Researcher: The binder covers a surface of Sulfitobacter plastocyanin made of hydrophobic strand residues and neighbouring loops, several of them acidic. The binder is a 73-residue minibinder.

The target sequence is: MLKYSRKSALAFASALSLLASTAQAEEHVVLVLDGSYFPSLVYASPGDTIVFQNDSDNSQTVSGPEGSWTSGPMSPDAEYSLQLEETTPLTFSGEGSDGEMAEGEISYASAPGASE

The starting binder is: GLYLDLYDKKKDRTIRAEVLERVLDEKRETYRVKIRFIDRLGKIRIITDYAKKGEAEYYNSKNVYFRIYEEDN

What is the evidence for comparing mutants?

Modeller: The structures and every effect on binding are computed, not measured. Each mutant is compared with the parent sequence, meaning the best design so far.

Researcher: What does R28Q do? The binder's loop residue Arg28 hydrogen-bonds to the backbone of target Ser110 and rests against Pro112.

Modeller: The mutant is predicted to bind about as well as the parent sequence. Gln28 keeps the Pro112 contact without the hydrogen bond, so that bond seems dispensable.

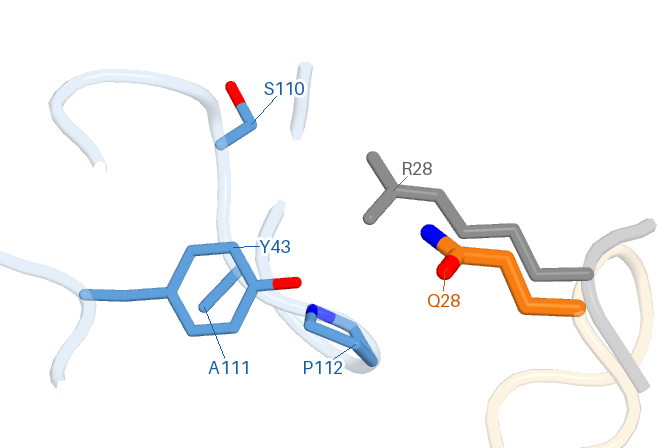
R28Q beside target Tyr43, Ser110, Ala111 and Pro112, with the old side chain gray, the new one orange and target residues blue. In every panel, a dashed line is a polar contact in that particular model; the text counts only contacts that most of the models share.

Researcher: And R45N? Arg45, on the binder's fourth strand, hydrogen-bonds to target Gln53.

Modeller: No real change in binding is expected. The shorter Asn45 only grazes target Val29 and Gln53. New contacts elsewhere, including a salt bridge from binder Lys11 to target Asp34, may offset the loss.

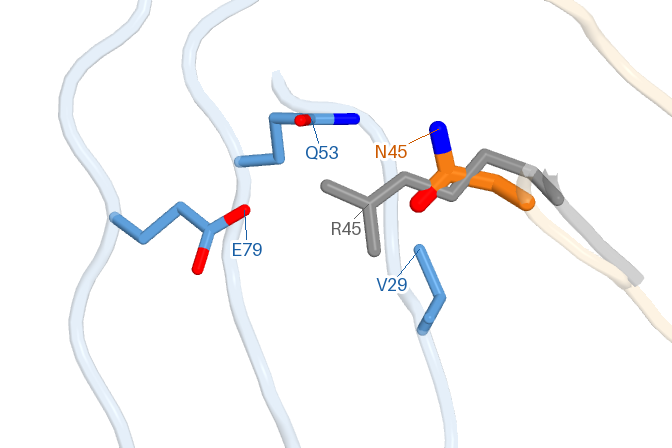
R45N with target Val29, Gln53 and Glu79.

Researcher: V23L enlarges a second-strand residue that just brushes target Gly113. Does it matter?

Modeller: Predicted binding stays level. Leu23 hardly reaches Gly113 either, so the position is probably too peripheral for a slightly larger side chain to count.

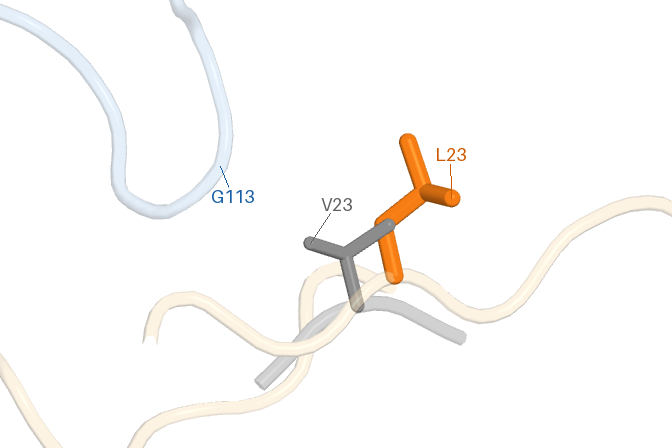
V23L near target Gly113.

Researcher: What about R45H, again replacing the arginine that bonds to target Gln53?

Modeller: It is expected to be neither a stronger nor a weaker binder. His45 retains that hydrogen bond and leans on target Leu31, while binder Leu41 loses touch with target Asp77. Position 45 appears tolerant of different polar residues.

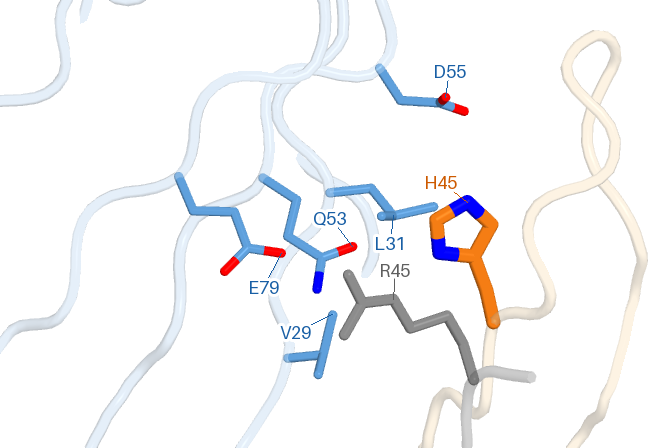
R45H among target Val29, Leu31, Gln53, Asp55 and Glu79.

Researcher: Consider L41K+V64I. Leu41, in a binder loop, lies against target Asp77, and Val64, on the fifth strand, against target Leu33 and Phe38.

Modeller: This mutant is predicted to bind better and becomes the parent sequence. Lys41 forms a salt bridge with Asp77 and a hydrogen bond to the backbone of target Ser56, while Ile64 keeps valine's partners. Binder Arg45 also pairs with target Asp55. Lysine plausibly suits an acidic loop, and isoleucine may fill the hydrophobic site more fully, but the credit cannot be divided.

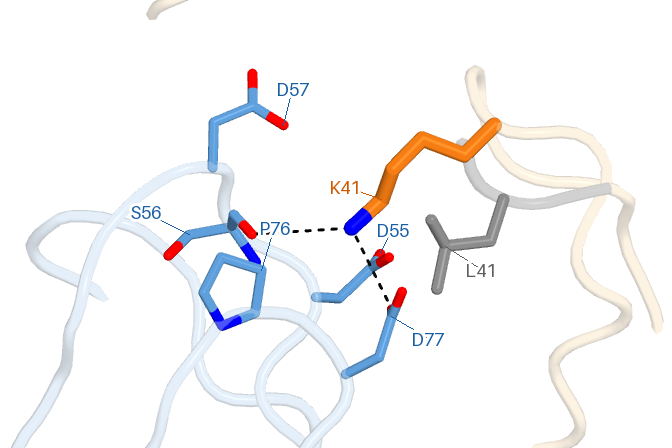
L41K, with the old binder laid onto the new pose, beside target Asp55, Ser56, Asp57, Pro76 and Asp77.

Researcher: How does D49F fare? Asp49, on the fourth strand, sits against target Phe38 and Pro39.

Modeller: It is expected to be a stronger binder, so Phe49 joins Lys41 and Ile64 in the parent sequence. Phe49 packs against Phe38. Holding a carboxylate against a hydrophobic surface costs it water, and an aromatic ring likely makes a better neighbour. Elsewhere, binder Arg13 now engages target Asp55, and binder Asp39 loses an unfavorable approach to that same acid and bonds to target Gln53.

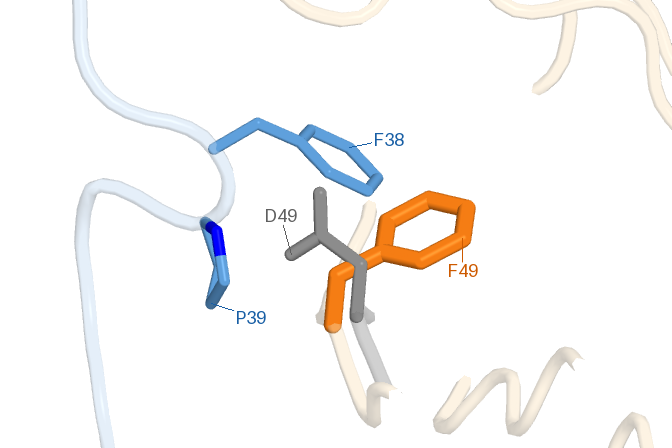
D49F against target Phe38 and Pro39.

Researcher: What happens with K11Y? The loop residue Lys11 touches target Asp34.

Modeller: The prediction is for much the same binding. Tyr11 keeps the contact and adds a hydrogen bond to Asp34, which may be worth little where water can compete for it.

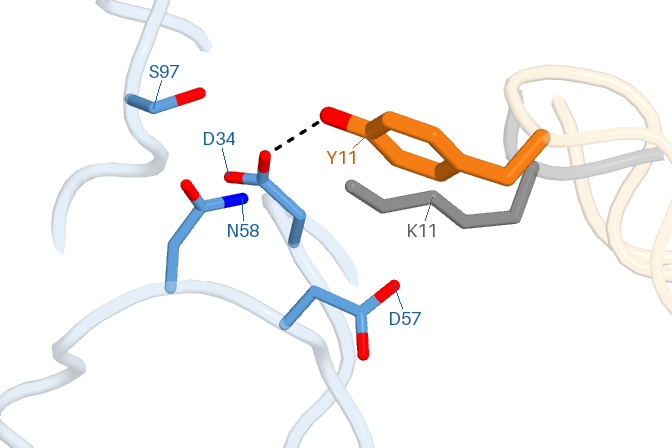
K11Y with target Asp34, Asp57, Asn58 and Ser97.

Researcher: F49H swaps the ring that lies against target Phe38 for another. What follows?

Modeller: The mutant is predicted to bind worse. His49 still meets Phe38, and binder Phe66 now does too. Histidine is smaller and more polar, which suggests that hydrophobicity matters here more than simply having a ring.

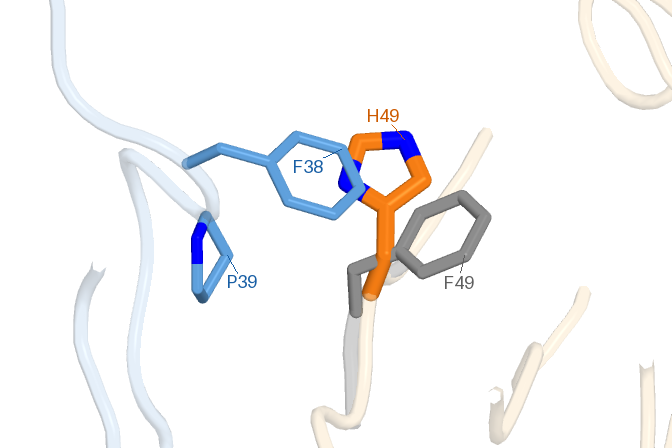
F49H against target Phe38 and Pro39.

Researcher: Take K11R+R32L. Lys11 touches target Asp34, while third-strand Arg32 rests on target Pro112 and hydrogen-bonds to the backbone there and at Gly113.

Modeller: Expected binding is essentially unchanged. Arg11 turns to target Asp55, making a salt bridge and a backbone hydrogen bond. Leu32 stays on Pro112 but cannot make arginine's hydrogen bonds. A gain and a loss may cancel, or both may be minor.

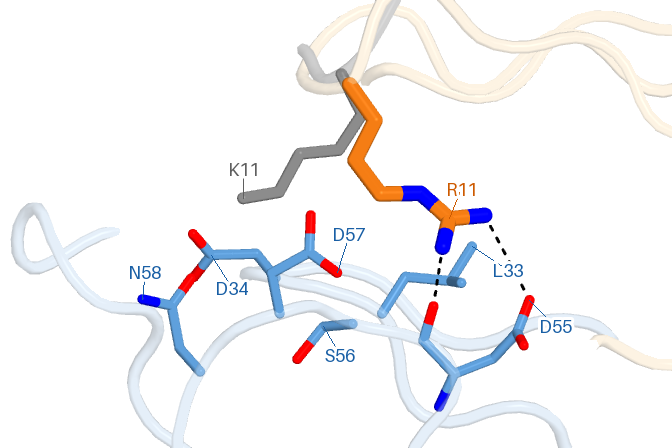
K11R among target Leu33, Asp34, Asp55, Ser56, Asp57 and Asn58.

Researcher: And R28K, at the arginine contacting target Ser110 and Pro112?

Modeller: It is predicted to bind on a par with the parent sequence. Lys28 reproduces both the backbone hydrogen bond and the packing, as another long, positive side chain reasonably might.

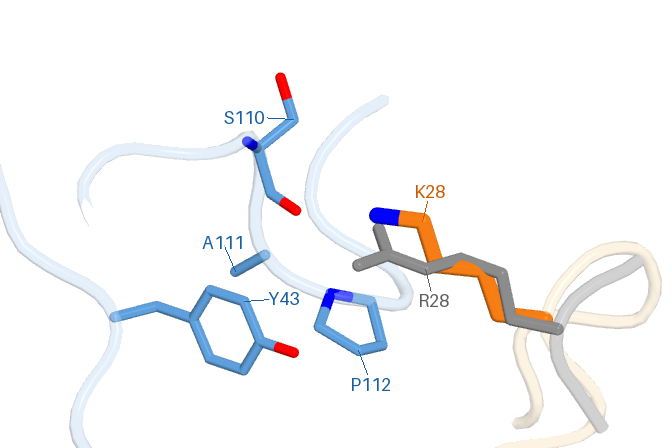
R28K beside target Tyr43, Ser110, Ala111 and Pro112.

Researcher: R40K+K41L alters adjacent loop residues. Arg40 forms salt bridges with target Asp55, Asp57 and Asp77 and bonds to the Ser56 backbone; Lys41 now just lies against Asp77. What is the result?

Modeller: Binding is predicted to hold steady. Lys40 keeps the bridges to Asp57 and Asp77, Leu41 still touches Asp77, and binder Lys11 picks up Asp57. A positive charge at 40 may be enough, and lysine at 41 looks unnecessary in this setting.

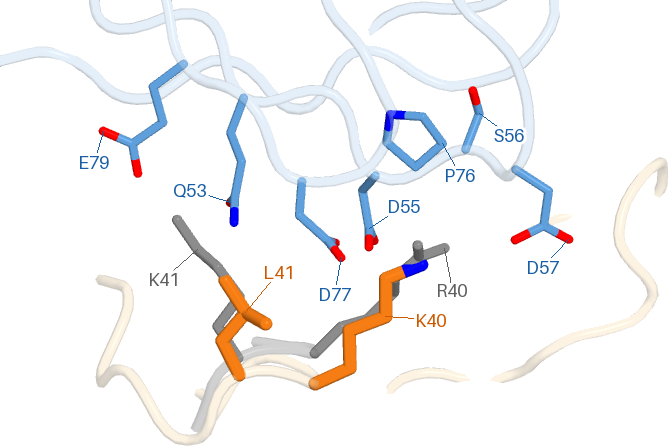
R40K+K41L with target Gln53, Asp55, Ser56, Asp57, Pro76, Asp77 and Glu79.

Researcher: What of R13K+R40H? Second-strand Arg13 holds target Asp55 by a salt bridge and a backbone hydrogen bond, and Arg40 engages the same acidic cluster.

Modeller: A weaker binder is expected. Neither Lys13 nor His40 keeps a stable contact, and binder Asp39 ends up near the like charge of Asp55. Histidine is short and mostly neutral, so the cluster probably lacks positive partners, though either edit could be responsible.

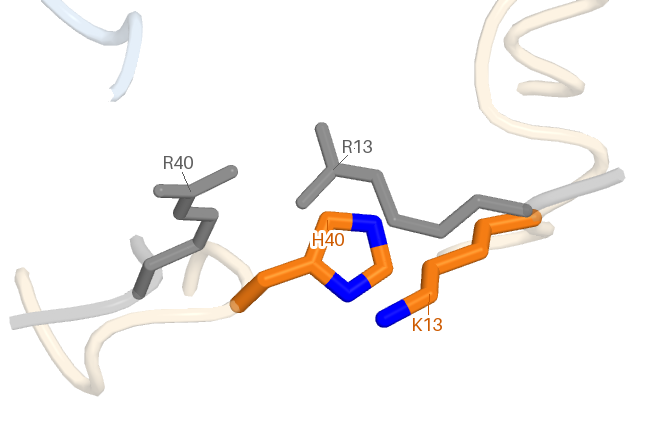
R13K+R40H, with the old binder laid onto the new pose and no target residue close enough to draw.

Researcher: How about F49L+I64W? Phe49 contacts target Phe38, and Ile64 now sits against target Leu33 and Ser36.

Modeller: This one is predicted to bind far worse. Leu49 still touches Phe38 and Trp64 meets Leu33 and Phe38, but binder Ile35 loses Phe38, and binder Arg13 and Asp39 lose hydrogen bonds. Tryptophan may be too bulky for this closely packed region, or leucine a poor substitute for the ring; the pairing leaves that open.

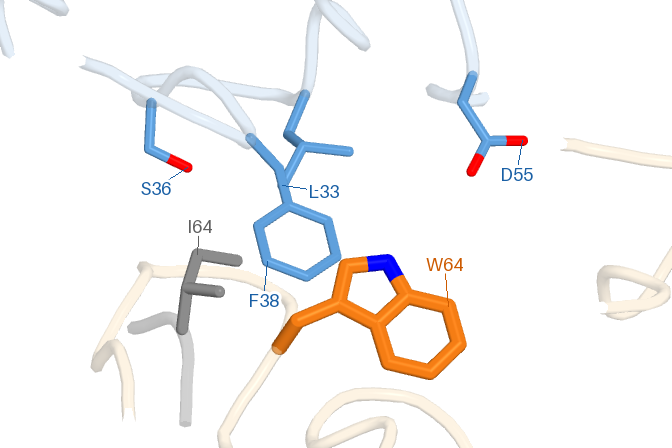
I64W among target Leu33, Ser36, Phe38 and Asp55.

Researcher: What does R40F do alone, replacing the arginine that bridges target Asp55, Asp57 and Asp77?

Modeller: It is expected to be a weaker binder. Phe40 finds no lasting partner and the binder shifts on the target, with binder Arg13 releasing target Asp55 and binder Phe37 leaving target Leu31. Arg40's charge likely helps hold this side of the interface in place.

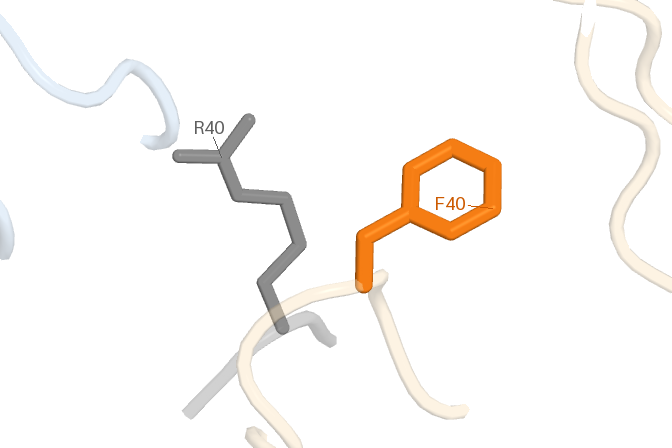
R40F, with the old binder laid onto the new pose and no target residue near enough to show.

Researcher: And K10S+R40K? The loop residue Lys10 pairs with target Asp98 and Glu100 and bonds to the Asp34 backbone, while Arg40 occupies the acidic cluster around target Asp57.

Modeller: The pair is predicted to bind worse. Ser10 only skims Asp34, whereas Lys40 still bridges Asp57 and Asp77. Since R40K was tolerated alongside K41L, losing Lys10's reach and charge is the likelier cause, although K10S never appears alone.

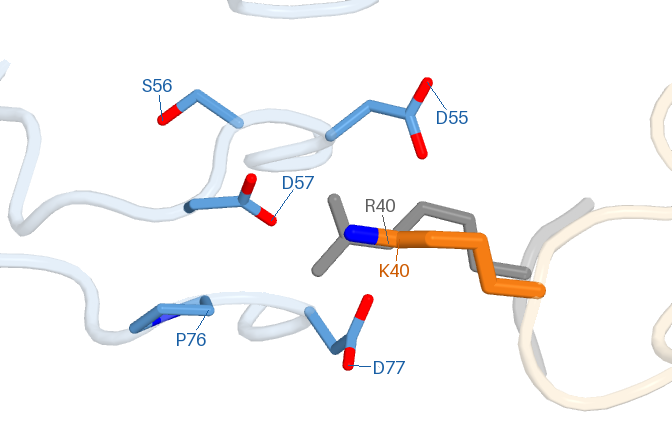
R40K with target Asp55, Ser56, Asp57, Pro76 and Asp77.

Researcher: R28K+N63K changes Arg28, at target Ser110 and Pro112, and the loop residue Asn63, which scarcely reaches target Glu100. What is predicted?

Modeller: Binding comparable to the parent sequence. Lys28 again preserves its contacts. Lys63 forms a salt bridge with Glu100, packs against target Ser36 and bonds to the backbones of target Gly35 and Met101. The contacts do not explain why this brings no gain.

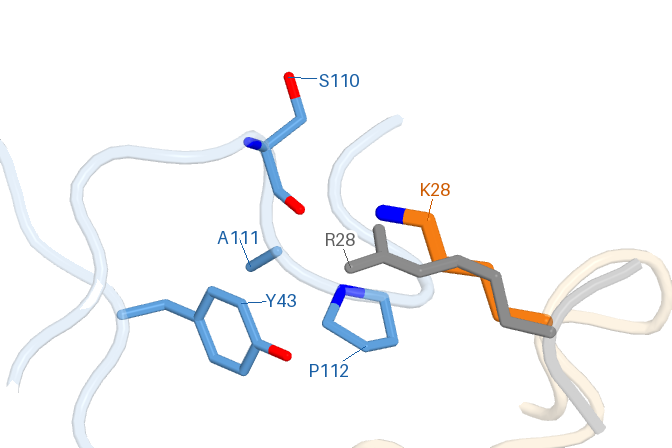
R28K near target Tyr43, Ser110, Ala111 and Pro112.

Researcher: What about F37A+K41P? Third-strand Phe37 lies on target Leu31, and Lys41 on target Asp77.

Modeller: The mutant is expected to bind about equally well. Neither Ala37 nor Pro41 holds a contact, although binder Arg45 gains a salt bridge to target Asp55. Both old side chains seem expendable here, which cautions against crediting Lys41 for the earlier improvement.

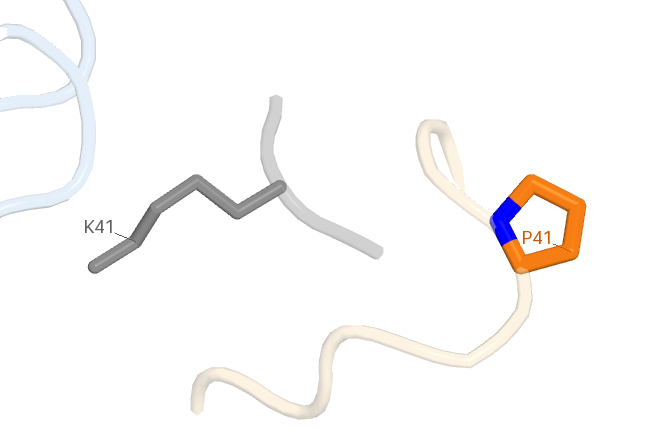
K41P, with the old binder laid onto the new pose and no target residue within drawing range.

Researcher: Does T30L have an effect? Thr30, on the third strand, touches target Pro112.

Modeller: None of note is predicted. Leu30 also rests on Pro112, while binder Tyr50 loses target Ala111. Extra hydrophobic bulk apparently adds little at this loop.

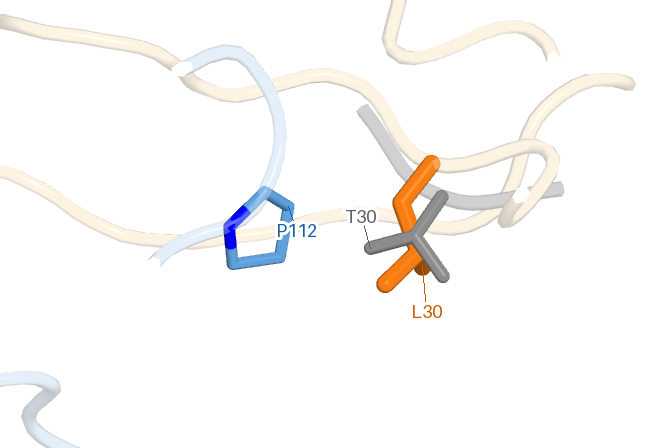
T30L against target Pro112.

Researcher: And I15W? Ile15, on the second strand, makes only glancing contact with target Leu31 and Asp55.

Modeller: It is predicted to bind worse, even though Trp15 packs against target Leu33 and hydrogen-bonds to Asp55. The large ring might crowd its neighbours, but the contacts themselves give no clear reason.

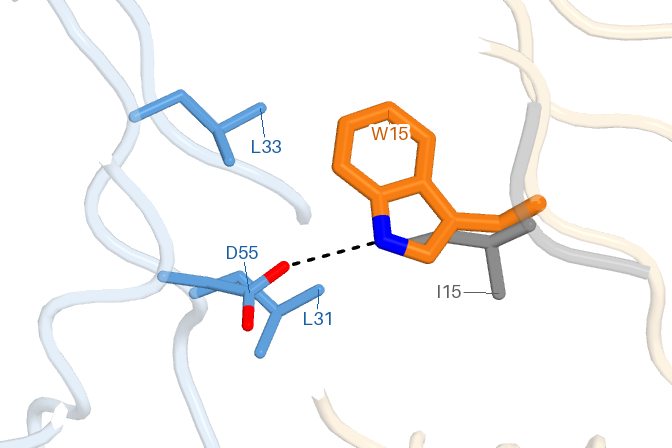
I15W with target Leu31, Leu33 and Asp55.

Researcher: Which design comes out best overall?

Modeller: The one carrying L41K+D49F+V64I. It is predicted to bind far better than the starting design, with a confidently modelled interface.

Its sequence is: GLYLDLYDKKKDRTIRAEVLERVLDEKRETYRVKIRFIDRKGKIRIITFYAKKGEAEYYNSKNIYFRIYEEDN

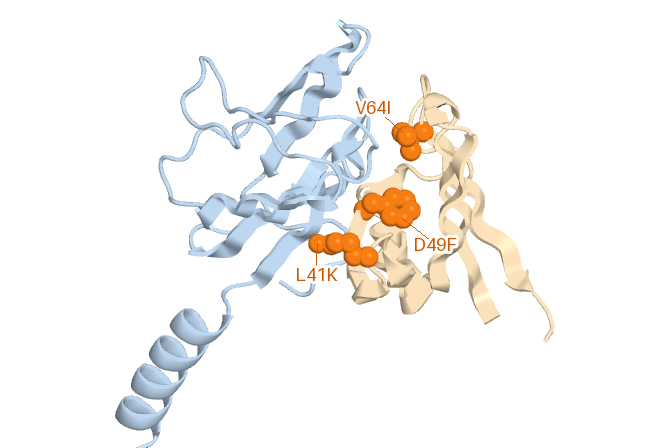
The final complex, with the target pale blue, the binder pale orange and side chains that differ from the start as orange spheres.

Researcher: So what does this target want from a binder?

Modeller: The predictions favor hydrophobic cover for target Phe38 and its neighbours. Binder Leu6, Ile35, Ile47 and Phe49 gather there, with Ile64 on target Leu33. Position 49 has the clearest evidence, with phenylalanine preferred over aspartate or histidine, and a moderate aliphatic residue looks suitable at 64.

They also favor long, positive side chains facing the acidic patches: arginine or perhaps lysine at binder position 40 for target Asp55, Asp57 and Asp77, probably Lys10 for target Asp98 and Glu100, and possibly Arg13 for Asp55. Binder positions 28, 30 and 32, around target Pro112, accept the substitutions tried, as do 11, 23, 37, 41, 45 and 63.

The predictions argue against polar residues at 49, removing the charge at 40, and tryptophan at 15 or, less certainly, at 64. Added contacts alone are no assurance of better predicted binding.